Antibody Fv variants against an NfeD-like domain from Spirulina

The Fv covered a patch of strands and adjoining loops on the NfeD-like C-terminal domain-containing protein from Spirulina. Aromatic side chains lay there among basic, acidic and small polar ones. All structures and binding outcomes below were predicted computationally, not measured.

Target sequence, possibly one domain of the protein: MFNRNRQPSPRQFLNPWQGIATVYQTIHPNHPGRIYFQDSYWKAIAQNNQTIPSGATVEVLGRQGIELIVRQR

Starting Fv: VH: QVQLVQSGGGLVKPGGSLRLSCAASGFTISHSRLSWIRQAPGKGLEWVSDIDASDGDTEYADFVKGRLTISRDNVKNSMYLHMNSLRVEDTAVYYCARRKLGYFVWGQGTLVTVSA VL: EIVMTQSPGTLSLSPGETATLSCRASQMVNTVFFAWYQQRRGQAPRLLIYGASNRDTDTPDRFRGSGSGTDFILTISRLEPEDFAVYYCQYVLDAIITFGQGTKLEIK

A model of the two together, with the target as the first chain:
Amino acid sequence: MFNRNRQPSPRQFLNPWQGIATVYQTIHPNHPGRIYFQDSYWKAIAQNNQTIPSGATVEVLGRQGIELIVRQR
Amino acid sequence: QVQLVQSGGGLVKPGGSLRLSCAASGFTISHSRLSWIRQAPGKGLEWVSDIDASDGDTEYADFVKGRLTISRDNVKNSMYLHMNSLRVEDTAVYYCARRKLGYFVWGQGTLVTVSA
Amino acid sequence: EIVMTQSPGTLSLSPGETATLSCRASQMVNTVFFAWYQQRRGQAPRLLIYGASNRDTDTPDRFRGSGSGTDFILTISRLEPEDFAVYYCQYVLDAIITFGQGTKLEIK
Repeated sequence: MFNRNRQPSPRQFLNPWQGIATVYQTIHPNHPGRIYFQDSYWKAIAQNNQTIPSGATVEVLGRQGIELIVRQR
Repeated sequence: QVQLVQSGGGLVKPGGSLRLSCAASGFTISHSRLSWIRQAPGKGLEWVSDIDASDGDTEYADFVKGRLTISRDNVKNSMYLHMNSLRVEDTAVYYCARRKLGYFVWGQGTLVTVSA
Repeated sequence: EIVMTQSPGTLSLSPGETATLSCRASQMVNTVFFAWYQQRRGQAPRLLIYGASNRDTDTPDRFRGSGSGTDFILTISRLEPEDFAVYYCQYVLDAIITFGQGTKLEIK
């Protein structure tokens, strides 16, 4: 493994719940919606607690219990 | 290969019961949404029921009125339609289907005939 | 509830002609959740077009989906004998799944 700088590799992102998804059930403040992510369906909440409408593309940031945490792109 | 293989149809009298089975292979149903869709002879496609396999949450078309019940078994990688108080108008080919983003992948269909 | 209305109910054409099938939604729909299916006699429905305009991998390029909002069109150019079948539009919103009533494309 080569390393051009003296800082560690960004392998700290070993979170399997990262990537791009599509909202199919609108996410509302304080109310989970649902996303289609990696060929599967998941409950999801917005990181900033704002509305993300169905059809939007989101970034999955992680998992909290049975819900995925997302951010609108 | 991804497949949905159906079984459990047949001929039944009005008021009778059946259980339709849908076995999945090539994917794990535990995070899938799965549906039953039916088609009466010579008629169009009619959605019956939907289940989120992760938490067991279900939805039903209004015409079901509690007579048809969807369920799943994540260990057996299968879903079921429990049919009770069957009526002649329930005669149809019943499809199980996996919901993708905005479309379905269909099983082969199972004929249910309700006839005196 | 969203109602999907297809027209015409039956379309009679000859091989080599172009078919135009219409599907109208009772309210605005997001194209991401709109699809077209073909159903040949005695078979399960087969996906043709997803996301209103994207052909499935096995769908010939003579099939073209278009439209947005409430009005959607499936165009089938240079009809082949195997294209004479029933066509359904479909919309999925959350847990609600709605099909059009179908258009039968039959040989003249």

H: and L: mark the binder's heavy and light chains, and residues without a prefix belong to the target. Numbering runs sequentially along each chain rather than following an antibody scheme. Each variant was built on and compared with the template, the best design up to that point.

With H:D52→S + H:L101→Y in place, the target was predicted to be engaged worse than by the starting template. H:D52, in CDR-H2, had formed a salt bridge with R34, and H:L101, in CDR-H3, had rested against T22 and Y36. Serine gave up the charge and tyrosine added bulk, but the variant had no reliable placement to show which mattered. The template stayed.

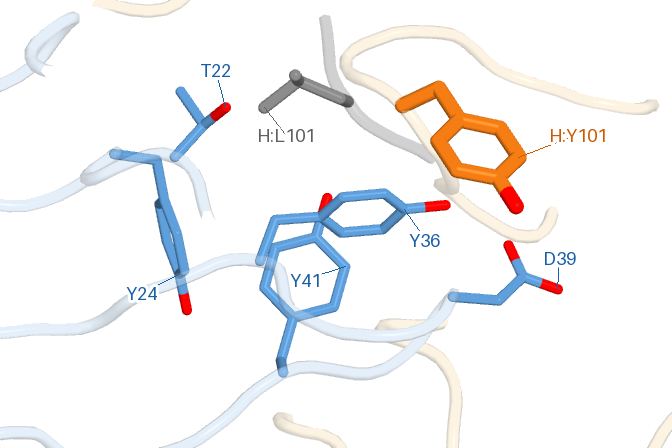
H:L101→Y overlaid on the template's pose near T22, Y24, Y36, D39 and Y41, with the old side chain gray, the new one orange and target residues blue. Dashes in these pictures mark polar contacts in a single prediction; the text counts only contacts that most of the models share.

The binder with H:R98→D + H:L101→I was expected to bind far less avidly than the template. H:R98, in CDR-H3, had made a salt bridge with D39 and a hydrogen bond to its backbone. No dependable complex emerged, though facing one acid with another was a likely cost, and isoleucine's branching may have fitted poorly against T22 and Y36.

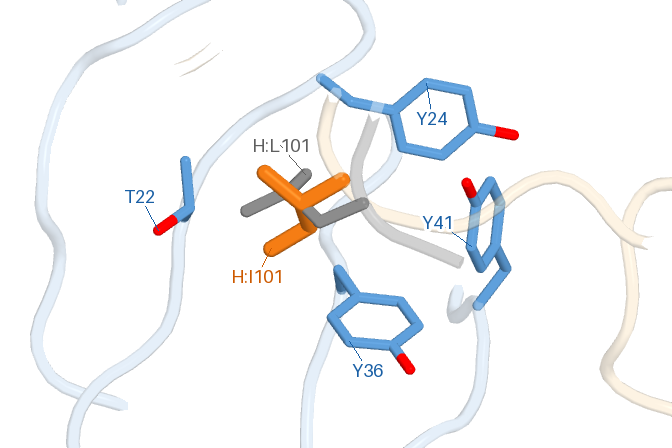
H:L101→I with T22, Y24, Y36 and Y41.

With H:D57→S + L:F33→S, binding would probably have been severely compromised. H:D57, in CDR-H2, had paired with R34, while the L:F33 ring in CDR-L1 had covered Y24, S54 and G55. The serines could supply neither the charge nor the broad nonpolar face, and the binder's position became uncertain.

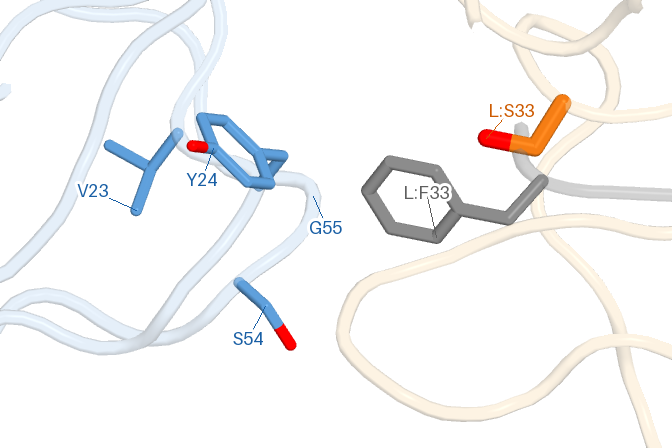
L:F33→S with V23, Y24, S54 and G55.

Here H:H31→R + H:R99→E raised predicted binding. In CDR-H1, the arginine kept histidine's backbone hydrogen bond with Y41 and its packing on W42, and also reached S40. In CDR-H3, H:E99 stayed against Y24 and hydrogen-bonded to it, giving up the old contacts with Y41. H:D52 now also packed against R34, and L:A95 against Y24 and Q25. Either swap could have supplied the gain, and both went into the new template.

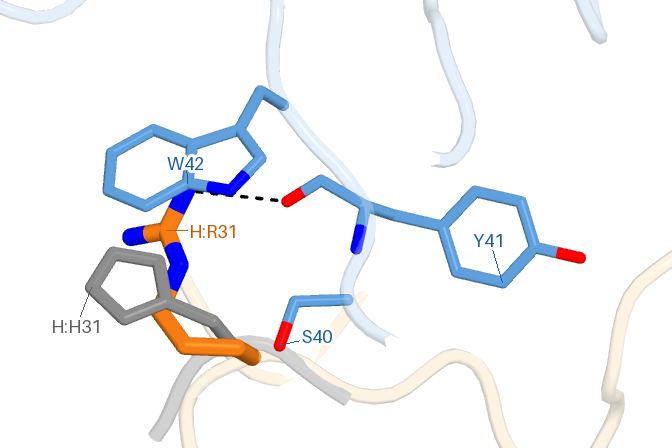
H:H31→R with S40, Y41 and W42.

For H:D55→Q + H:L101→F, predicted affinity was sharply down. H:D55, in CDR-H2, had bridged to R34 and K43, whereas neutral glutamine merely lay against K43. Phenylalanine still met T22 and Y36, and its backbone and that of H:G102 bonded to Y41, but H:R31 lost its hold on S40, Y41 and W42. The larger ring may have shifted the fit, compounding the lost charge. Neither swap was kept.

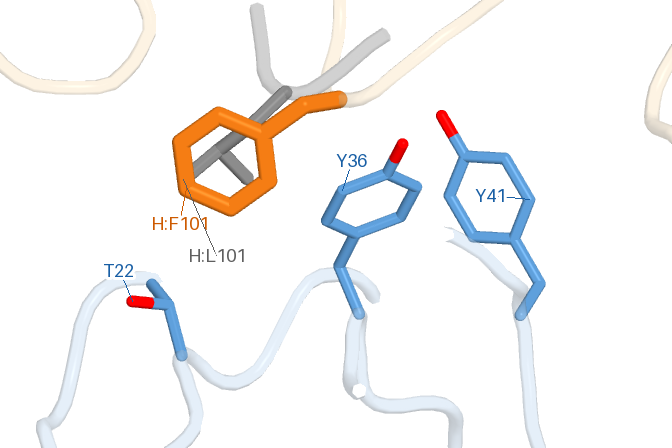
H:L101→F with T22, Y36 and Y41.

H:R31→F + H:D55→V rendered the binder less potent at binding in the prediction. Phenylalanine preserved the contacts with Y41 and W42 but missed S40. Valine only grazed R34 and K43, and H:D52 stopped packing on R34. A nonpolar group seemed a poor substitute for an acid beside these basic residues.

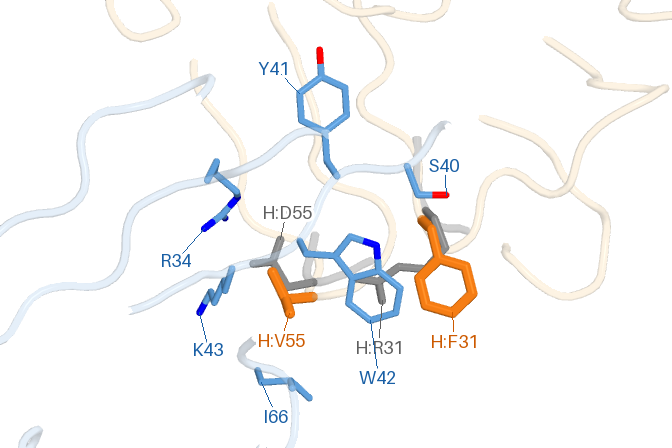
H:R31→F + H:D55→V with R34, S40, Y41, W42, K43 and I66.

With L:F33→L + L:D94→T in place, modelled engagement was much worse than the template's. L:F33 had lain on Y24 and G55. L:D94, in CDR-L3, had packed on Q25 and hydrogen-bonded to both the side chain and backbone of T26. The variant could not be placed with confidence, so a smaller nonpolar surface and a shorter, uncharged hydrogen-bond partner remained only possible causes.

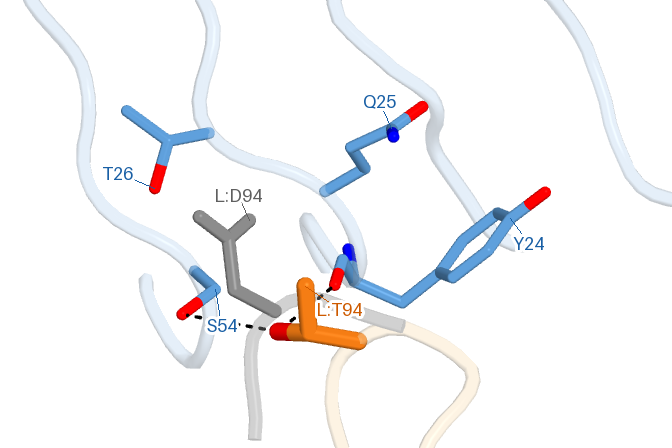
L:D94→T with Y24, Q25, T26 and S54.

The binder carrying L:V92→I + L:A95→L was predicted to bind less avidly. Both enlarged CDR-L3 residues kept their partners, Y24 for L:I92 and Y24 and Q25 for L:L95. However, L:D94 no longer packed on Q25, nor H:D52 on R34. The extra bulk reached nothing new and may have nudged the interface out of line.

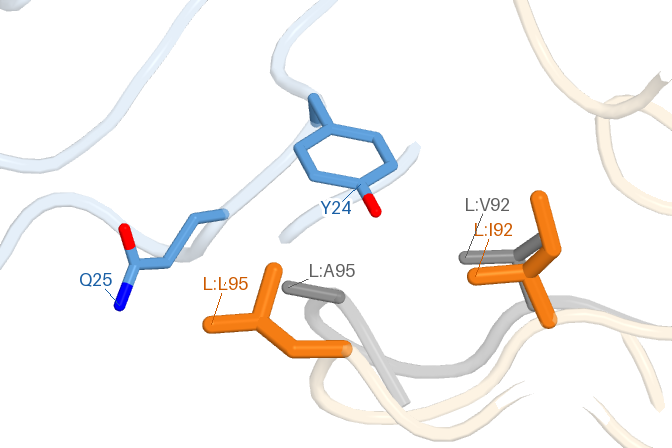
L:A95→L + L:V92→I with Y24 and Q25.

Had H:D57→G + L:D94→R been made, binding would probably have been badly impaired. Glycine removed an acidic partner of R34, and arginine put a long cation where a short hydrogen-bond acceptor had met T26. Without a trustworthy structure, the two effects could not be told apart.

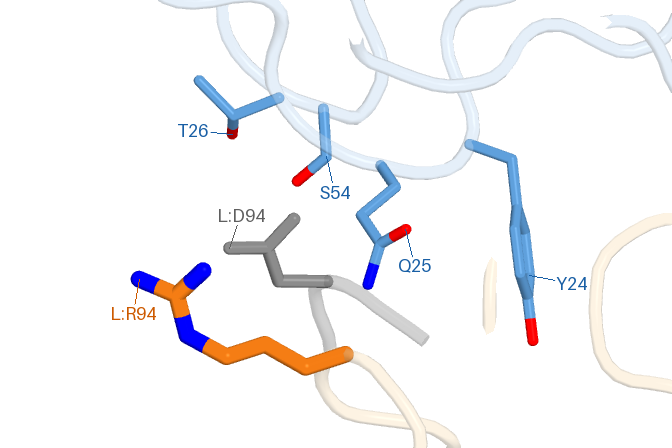
L:D94→R with Y24, Q25, T26 and S54.

Here H:K100→Y + L:D94→N lowered computed binding. In CDR-H3, tyrosine kept lysine's backbone bond to Y41 but could not replace its salt bridge with D39. The bridge from H:R98 to D39 went too, as did the contact of H:R31 with S40. Asparagine, close to aspartate in shape, held on to T26 while leaving Q25. The lost charge pairing at D39 looked the likelier cost.

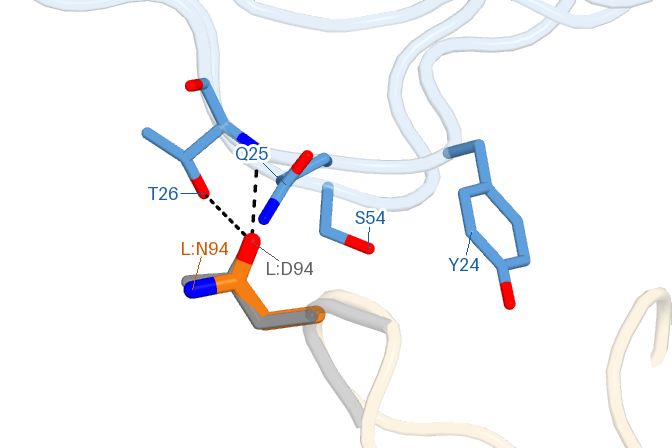
L:D94→N with Y24, Q25, T26 and S54.

H:S32→D + H:D52→S registered a drop in predicted affinity. H:S32, in CDR-H1, had brushed Y41, and its replacement brushed the like-charged D39. H:S52 scarcely reached R34, forfeiting the packing and salt bridge. H:R98 lost its bridge to D39 and H:R31 left S40, while the backbone bond to Y41 passed from H:K100 to H:L101. New packing of H:D55 on K43 apparently did not offset the disturbed charge pairs.

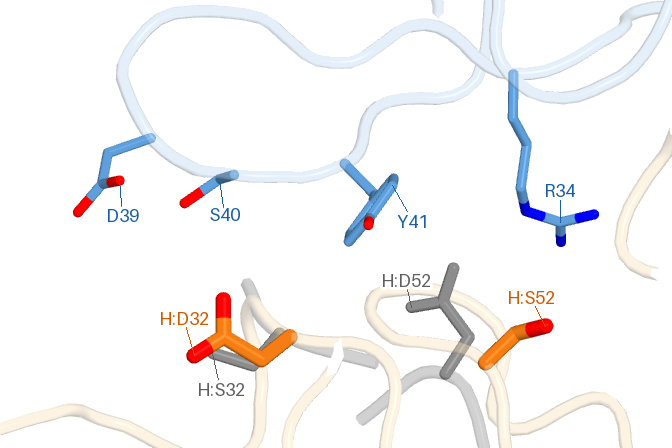
H:D52→S + H:S32→D with R34, D39, S40 and Y41.

H:D55→H + L:N30→L left the binder less potent by prediction. Histidine leaned on K43 and I66 but made no salt bridges. In CDR-L1, leucine skimmed S54 and G55 as lightly as asparagine had, and L:A95 slipped off Q25. Packing seemed not to make up for the missing acid at H:55.

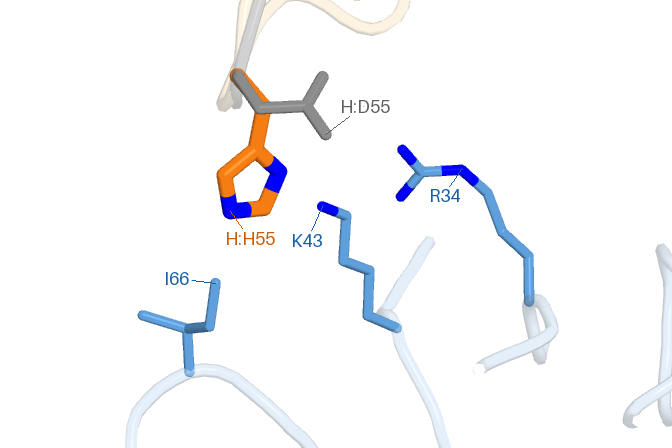
H:D55→H with R34, K43 and I66.

With L:V92→L + L:D94→L in place, the target was expected to be engaged far worse than by the template. L:V92 had sat against Y24, where leucine may have been too long, and a leucine side chain at L:94 could not hydrogen-bond to T26. The modelled complex was too uncertain to confirm either reading.

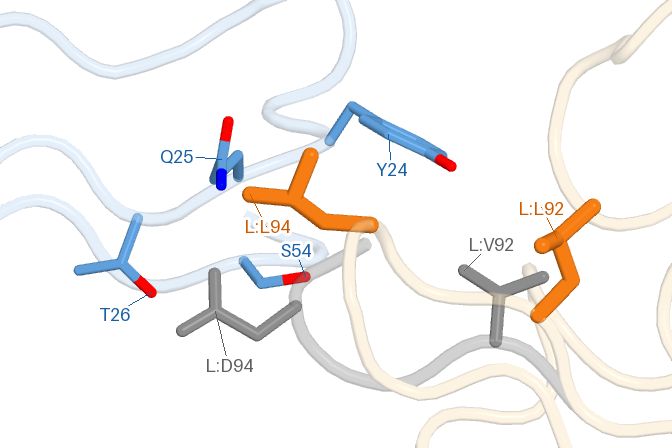
L:D94→L + L:V92→L overlaid on the template's pose near Y24, Q25, T26 and S54.

The binder with H:R33→L + L:A95→G was predicted to bind more avidly than the template. H:R33, in CDR-H1, had packed on Y24 and Y41 but held a positive charge close to R34. Leucine kept both tyrosines and packed on R34 as well. Glycine largely withdrew from Y24 and Q25, L:D94 lost its packing on Q25, and H:D55 its bridge to R34. Relief of repulsion was a plausible explanation, though the leucine was not tested alone. Both swaps were carried forward.

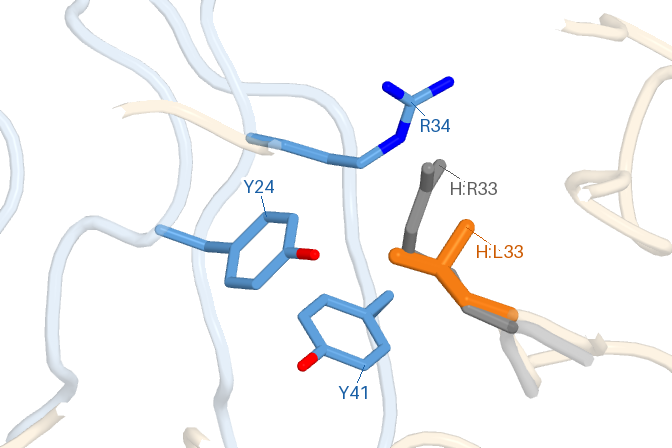
H:R33→L with Y24, R34 and Y41.

With H:R31→Y + H:D57→K, binding would probably have been heavily compromised. Tyrosine retained W42 and the backbone pairing with Y41, but lost S40 and the further hydrogen bond that arginine made to the Y41 backbone. Lysine traded a salt bridge with R34 for a position near the like-charged K43, probably an expensive exchange. The template was unchanged.

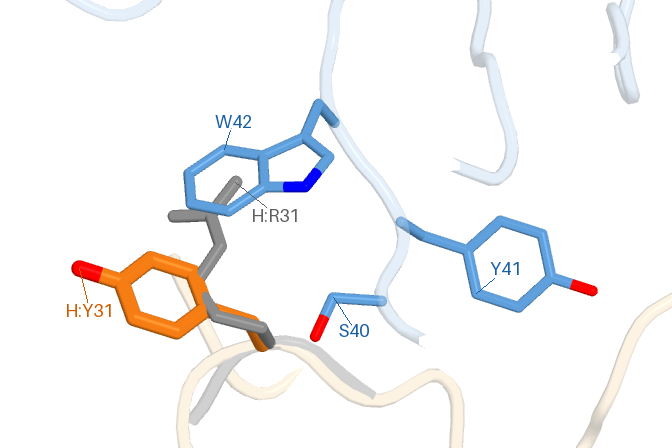
H:R31→Y with S40, Y41 and W42.

Here H:L33→F + H:K100→H greatly lowered predicted binding. A rigid ring may have crowded the space among Y24, R34 and Y41, and the shorter, mostly neutral histidine was unlikely to replace lysine at D39. No credible binding arrangement was found to check this.

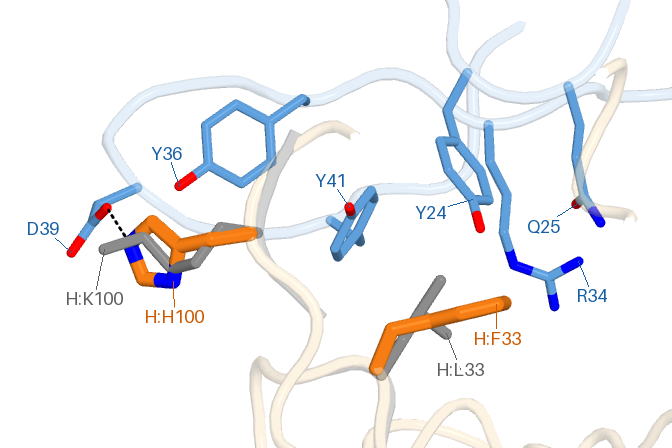
H:L33→F + H:K100→H with Y24, Q25, R34, Y36, D39 and Y41.

For H:E99→R + L:V32→I, predicted affinity was up. The restored arginine hydrogen-bonded to Y24, as glutamate had, and packed on Y41 instead of Y24. In CDR-L1, isoleucine reached G55, where valine had made no lasting contact with the target. Either could have helped. Since both charges at H:99 had appeared in improved variants, neither was shown to be preferable. This variant became the template.

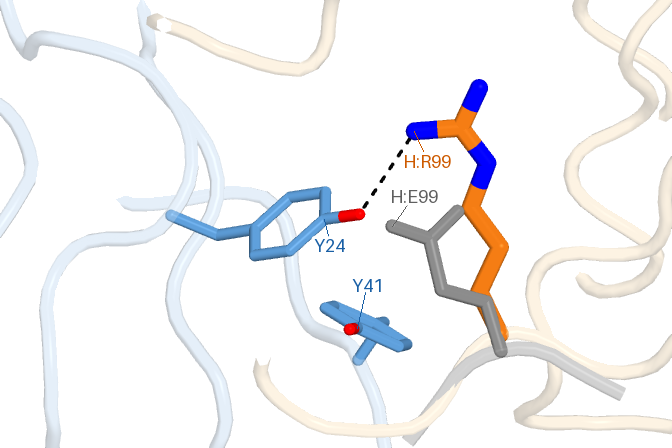
H:E99→R with Y24 and Y41.

That design was the best overall, with a confidently modelled interface and much better predicted binding than the start. Its net swaps were H:H31→R + H:R33→L + L:V32→I + L:A95→G.

Final Fv: VH: QVQLVQSGGGLVKPGGSLRLSCAASGFTISRSLLSWIRQAPGKGLEWVSDIDASDGDTEYADFVKGRLTISRDNVKNSMYLHMNSLRVEDTAVYYCARRKLGYFVWGQGTLVTVSA VL: EIVMTQSPGTLSLSPGETATLSCRASQMVNTIFFAWYQQRRGQAPRLLIYGASNRDTDTPDRFRGSGSGTDFILTISRLEPEDFAVYYCQYVLDGIITFGQGTKLEIK

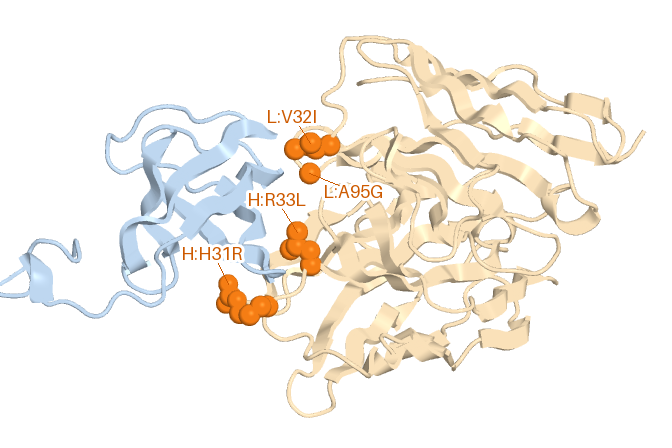
The final complex, with the target pale blue, the binder pale orange and side chains differing from the start shown as orange spheres.

The predictions favored a binder that matched the target's charges while covering its aromatic residues, although paired swaps left each individual preference an inference. Acids at H:52, H:55 and H:57 suited the basic patch, with H:D52 finally pairing with R34 and the other two with K43. D39 called for the long cations H:R98 and H:K100. Arginine at H:31 spanned S40 to W42, and H:31 and H:100 both bonded to Y41 through their backbones.

For packing, the predictions favored leucine at H:33 among Y24, R34 and Y41, leucine at H:101 against T22 and Y36, phenylalanine at L:33 over Y24 and G55, and isoleucine at L:32 beside G55. Y24 also took a hydrogen bond from H:99 and sat well with small side chains at L:92 and L:95, while T26 was best served by aspartate at L:94. The changes to avoid were removing or reversing the paired charges, placing like charges near R34, K43 or D39, shrinking L:F33, giving up the hydrogen bonds to T26, and adding bulk at H:L33, H:L101, L:92 or L:95.